# A helical minibinder against the copper chaperone PCu(A)C

The starting design was a 91-residue minibinder that set its first and third helices against the copper chaperone PCu(A)C of Methanocella sp. CWC-04. All structures and outcomes described here came from computer modelling and remain untested predictions.

Target sequence, possibly a single domain of the protein: MKNNFVNIWRSFLSVSLPLPASVKGHHVDIIEWGTNKDHYRVGDAVTAFIKIKNTGEKDIKDANAKVLVKRKTVFGEIKVHEGDYKVSDYIKGLRIKPGETKELIFPPGSMPQFLIPDVPLIEGKYRFEIKITIDGNEMGKLERSILISK

Starting design: NERFRALLEEAVKTFQSVLEYTEKEGDEKALEVAEEAVKEFVKEAVKAVDKNDDDDDEEDEEKIFKKLKKIFEKFFKRFLKIMAEVFRRRQ

On the binder's helix 3, F65, K69 and F72 gathered around target F75, which sat in a loop between two strands. Binder E73 hydrogen-bonded to the backbone of target K79, and binder F76 lay against target R71, I78, V80 and L121. A second target loop, including P117 to L121, met binder T14, V18 and Y21 on helix 1 and F79, M83 and F87 on helix 3. Each step mutated the parent sequence, the best design up to that point.

1. Y21I, K69E and F75M together made predicted binding much weaker, and the parent sequence was kept. Binder Y21 had hydrogen-bonded to the backbone of target D118, while K69 had rested against target F75 and I78. The binder's own F75 had made no lasting contact. The variant could not be placed reliably, so any cause is an inference: isoleucine lacks the tyrosine hydroxyl, and glutamate brought negative charge near target E77.

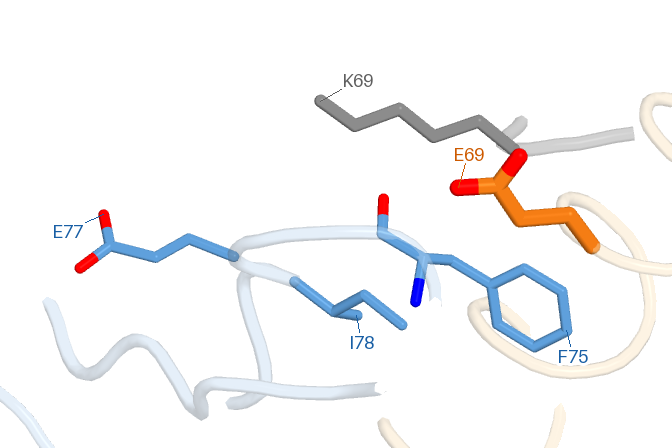
Binder K69E near target F75, E77 and I78, with the old side chain in gray, the new one in orange and target residues in blue. In every panel, a dashed line is a polar contact in that particular model; the text counts only contacts that most of the models share.

2. With F41G, F65W and E73D, predicted affinity was far lower, and the variant was dropped without a dependable pose. Binder F65 had touched target F75, and E73 had reached the backbone of target K79, a distance the shorter aspartate might not span. Binder F41 lay outside the interface, but glycine there could have destabilized helix 2.

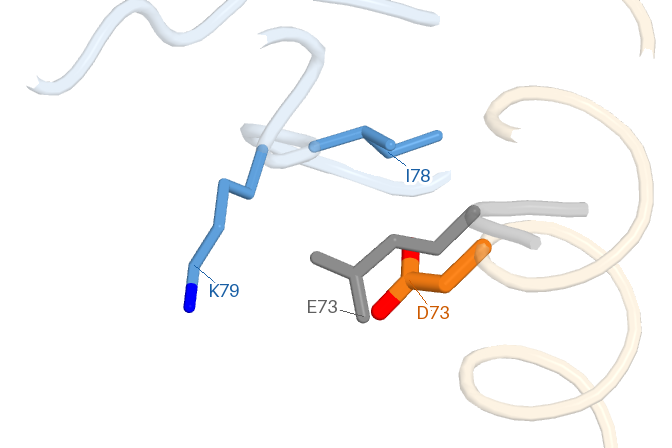
Binder E73D beside target I78 and K79.

3. L68I, F72N and F76N decreased predicted affinity and were discarded. Binder L68 had no regular target partner, but F72 and F76 had covered target F75, I78, V80 and L121 between them. Small polar asparagines would be poor cover for that greasy surface, although the variant's uncertain placement left this unconfirmed.

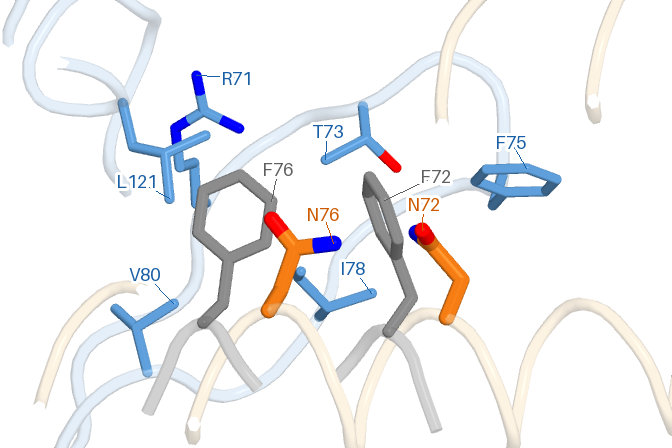
Binder F76N and F72N among target R71, T73, F75, I78, V80 and L121.

4. Predicted binding was much weaker with Y21W, F41I and E73L, none of which was kept. No trustworthy complex emerged. Leucine could not reproduce the side-chain hydrogen bond from binder E73 to target K79, and tryptophan lacked the hydroxyl with which binder Y21 could reach target D118. The change within helix 2 may also have contributed.

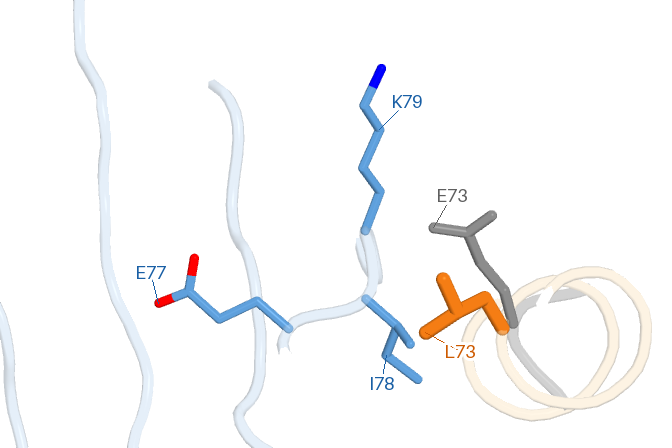
Binder E73L near target E77, I78 and K79, with the variant laid onto the earlier design's pose.

5. F72H alone lowered predicted affinity sharply and was rejected. The binder's phenylalanine had lain against target F75 and I78, whereas the histidine variant found no convincing position. Histidine is also a flat ring, but it is smaller and more polar, which suggested that this site needed a sizeable nonpolar face.

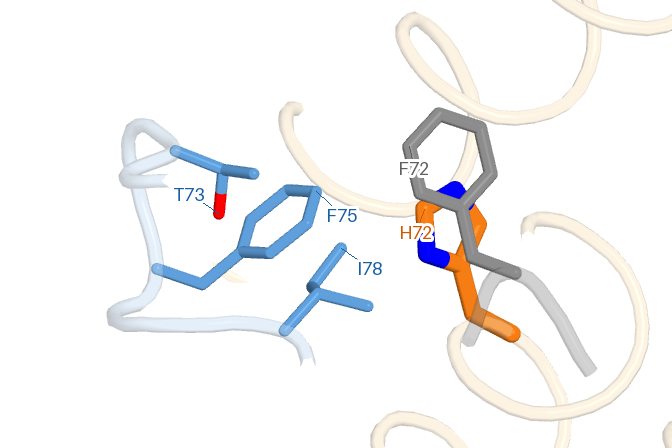
Binder F72H beside target T73, F75 and I78.

6. F87L gave weaker predicted binding, so the parent sequence stood. Near the end of helix 3, binder F87 had contacted target L115 and P117. The variant's pose was unresolved, but aromatic rings often stack well on proline, and leucine may have offered too little surface.

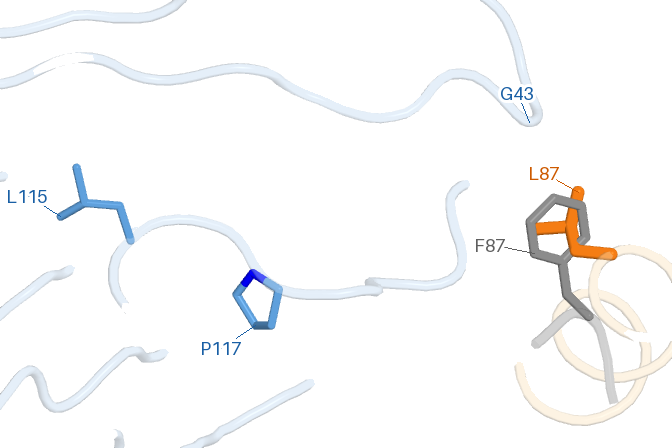
Binder F87L with target G43, L115 and P117.

7. K69R increased predicted affinity and became the parent sequence. The binder's lysine had leaned on target F75 and I78. Arginine kept the F75 contact and hydrogen-bonded to the backbone of target F75 and E77, probably because its guanidinium group can donate to several carbonyls at once. Elsewhere, binder Y21 gained a contact with target V42, while binder E73 lost its hold on target K79.

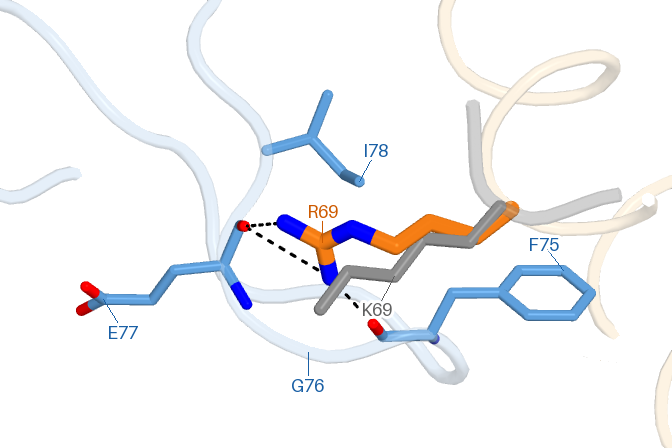
Binder K69R alongside target F75, G76, E77 and I78.

8. After A11V, predicted binding was far weaker, and alanine was retained. Binder A11 had only grazed target F75, and the valine variant had no reliable placement. A branched side chain may have crowded the target ring or strained helix 1.

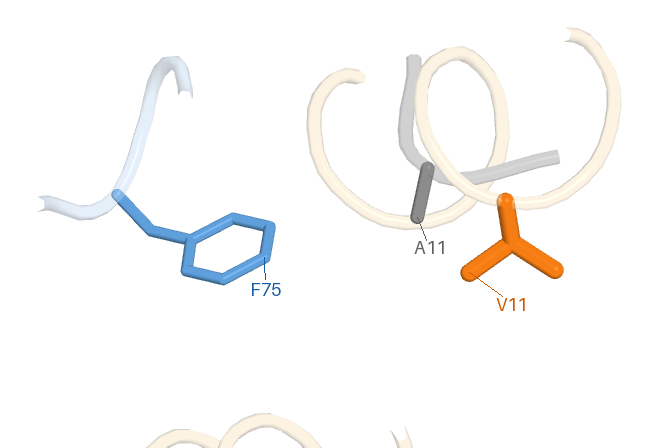
Binder A11V next to target F75.

9. E73F caused a large decrease in predicted affinity and was set aside. In this parent sequence, binder E73 only touched target I78, so the loss of an existing hydrogen bond could not explain the result. The new pose was uncertain, but a bulky nonpolar ring may have suited the polar edge of the target strand poorly.

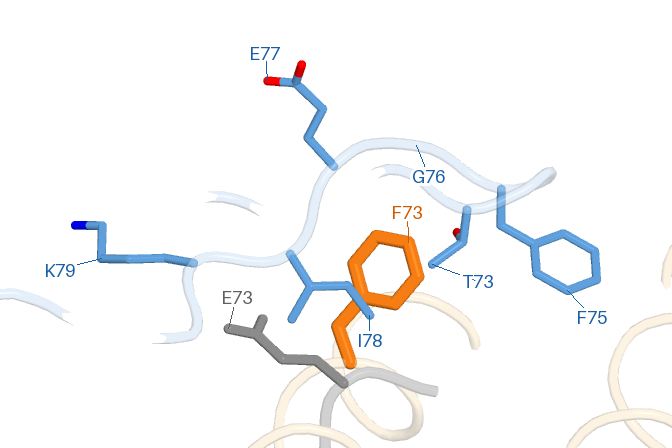
Binder E73F near target T73 and the stretch from F75 to K79.

10. The pair E10V and R69L made predicted affinity much lower and was not carried forward. Binder E10 had touched target V74, and R69 had bonded to the backbone of target F75 and E77. Leucine cannot form those bonds, a plausible cost, though the complex was poorly defined and the two mutations could not be separated.

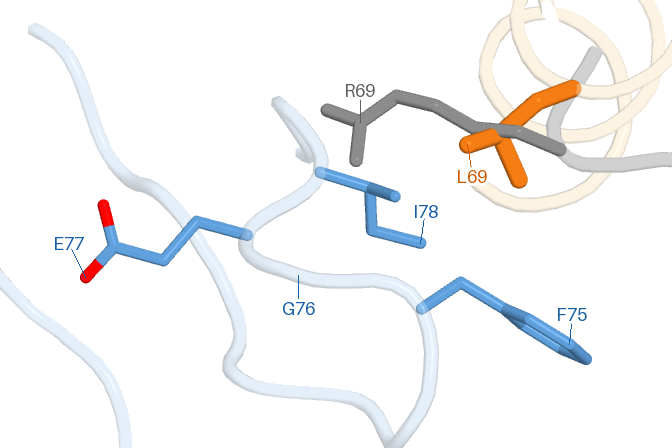
Binder R69L beside target F75, G76, E77 and I78.

11. L7D with F72M weakened predicted binding, leaving the parent sequence in place. At binder position 7, aspartate still touched target V74 but lost target F75. At position 72, methionine kept target F75 but lost T73 and I78. Both changes thinned the nonpolar cover around this loop. The binder also shifted, gaining contacts with target F75, P120 and L121 but losing a hydrogen bond to target E123 and a salt bridge to target K150.

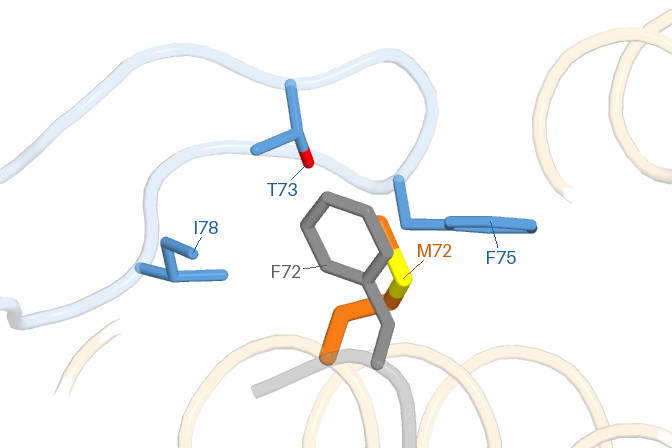
Binder F72M with target T73, F75 and I78.

12. Predicted affinity was higher with T14E and K77N, and both entered the parent sequence. Binder T14 had only brushed target R71 and I122, but the longer, negatively charged glutamate formed a salt bridge with R71. Binder K77 had scarcely reached target K79, whereas asparagine hydrogen-bonded to its backbone and removed a positive charge near that lysine. Binder E73 regained its bond to the same residue, while binder R69 lost its bond to target E77. Either mutation could have driven the gain.

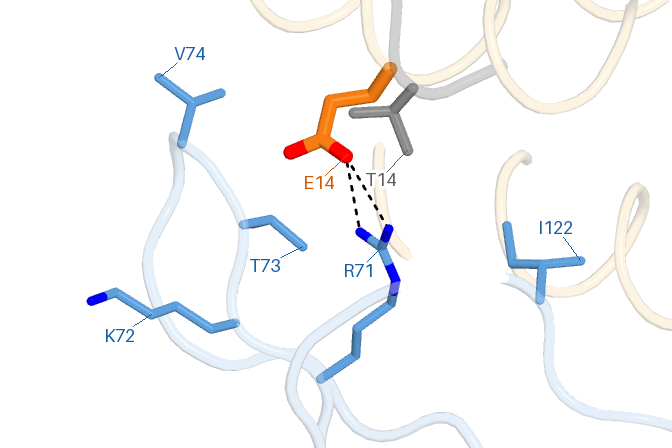
Binder T14E near target R71, K72, T73, V74 and I122.

13. L8F and F87W left predicted affinity essentially unchanged and were not adopted. Binder position 8 went from a marginal contact with target F75 to no consistent one. At position 87, tryptophan lay against target Q113 where phenylalanine had met target P120, apparently trading one peripheral contact for another.

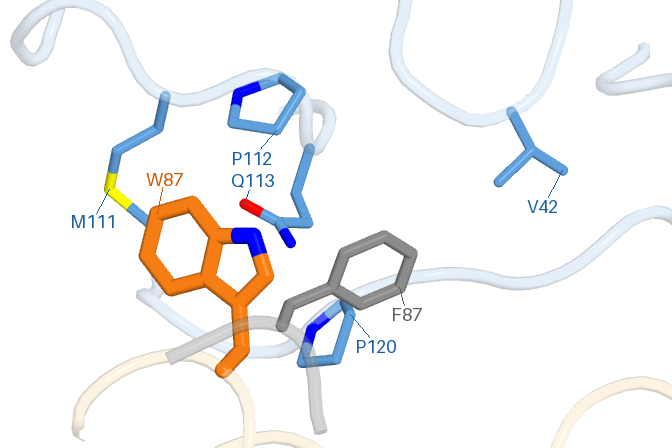
Binder F87W among target V42, M111, P112, Q113 and P120.

14. F65M, F76Y and A84L made predicted binding much stronger and formed the new parent sequence. Binder Y76 kept its ring against target R71, I78 and V80, and added hydrogen bonds to R71 and the backbone of target L121. Its hydroxyl thus seemed well matched to polar groups bordering a hydrophobic patch. Binder M65 preserved the contact with target F75, and L84 met target P117 where alanine had touched V119. The pose shifted, bringing binder E14, F15 and V18 against target L121 and parting binder L80 from target V80. No single mutation could be credited.

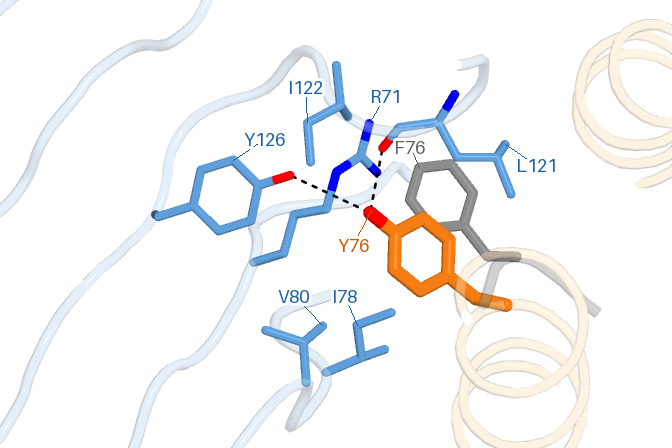
Binder F76Y surrounded by target R71, I78, V80, L121, I122 and Y126.

15. Predicted affinity decreased with E14D and F72W, and both were dropped. Binder D14 lost the salt bridge to target R71 and most of the contact with L121, presumably because it kept glutamate's charge without its reach. Binder W72 still met target F75 and I78 but no longer T73. A renewed bond from binder R69 to the backbone of target F75 did not compensate.

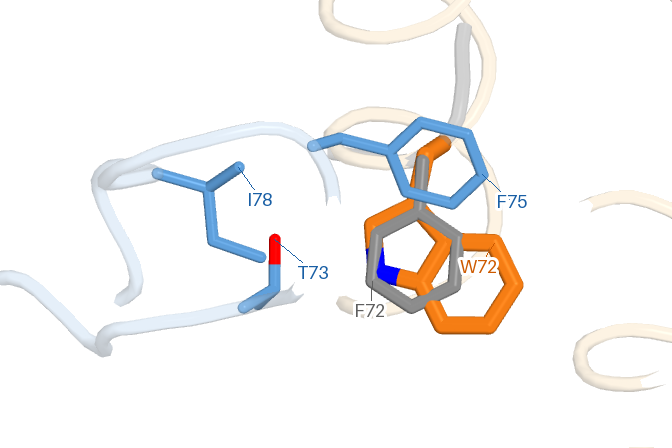
Binder F72W against target T73, F75 and I78.

16. E73L combined with M83F gave lower predicted affinity and was discarded. Binder L73 stayed against target I78 but lost K79 and its backbone hydrogen bond. Binder F83 touched target V119 and P120, as methionine had. Helix 1 gained contacts with target P120 while losing some with L121, and binder Y76 lost its bond to target R71, suggesting that the disturbance spread beyond the mutated sites.

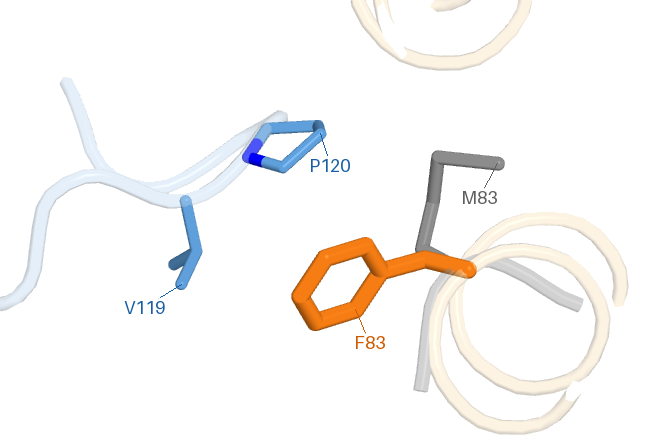
Binder M83F at target V119 and P120, with the old binder laid onto the new pose.

17. M83Y made predicted binding weaker, and methionine was kept. Both binder side chains contacted target V119 and P120, so the contacts did not explain the decline. Flexible methionine may simply have fitted this loop more easily than a rigid ring.

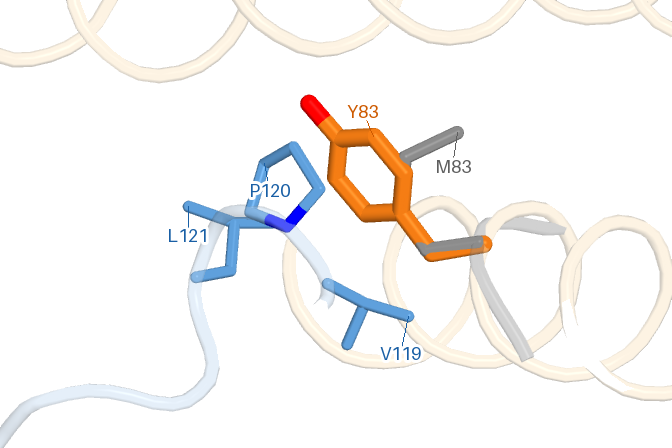
Binder M83Y beside target V119, P120 and L121.

The best design came from step 14 and carried T14E, F65M, K69R, F76Y, K77N and A84L. Its interface was modelled with confidence, and its predicted binding was much stronger than that of the starting design.

Final design: NERFRALLEEAVKEFQSVLEYTEKEGDEKALEVAEEAVKEFVKEAVKAVDKNDDDDDEEDEEKIMKKLRKIFEKFYNRFLKIMLEVFRRRQ

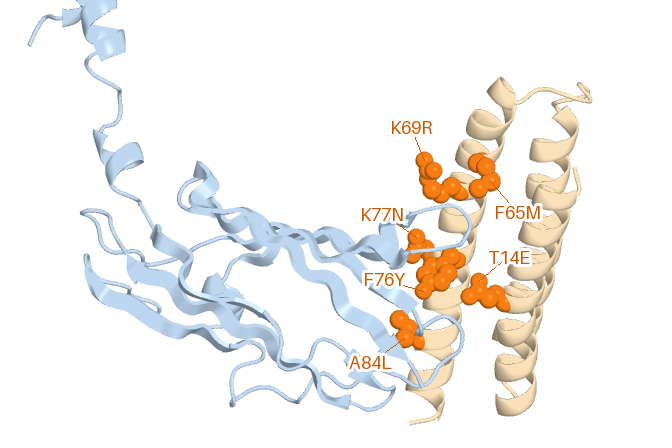
The final complex, with the target in pale blue, the binder in pale orange and side chains that differ from the start as orange spheres.

Against this target, the predictions favored nonpolar cover for two loops, supported by well-placed polar groups. Target F75 was enclosed by binder L7, A11, M65, L68, R69 and F72, with a preference for small alanine at 11, phenylalanine at 72 and arginine at 69, although the arginine's hydrogen bonds came and went. The target loop from P117 to L121 was met by binder F15, V18, Y21, M83, L84 and F87, with flexible methionine preferred at 83 and an aromatic ring at 87.

Between the loops, the favored designs had a long acidic side chain at binder position 14 and tyrosine at 76 to engage target R71, plus E73 and N77 to bond with the backbone of target K79. The choices at 14, 76 and 77 were supported only in combination with other mutations. The predictions argued against extra bulk at 11, histidine at 72, rings at 73 or 83, and leucine at 87. Less certainly, they also disfavored shortening either of the glutamates at 14 and 73, or removing the positive charge at 69.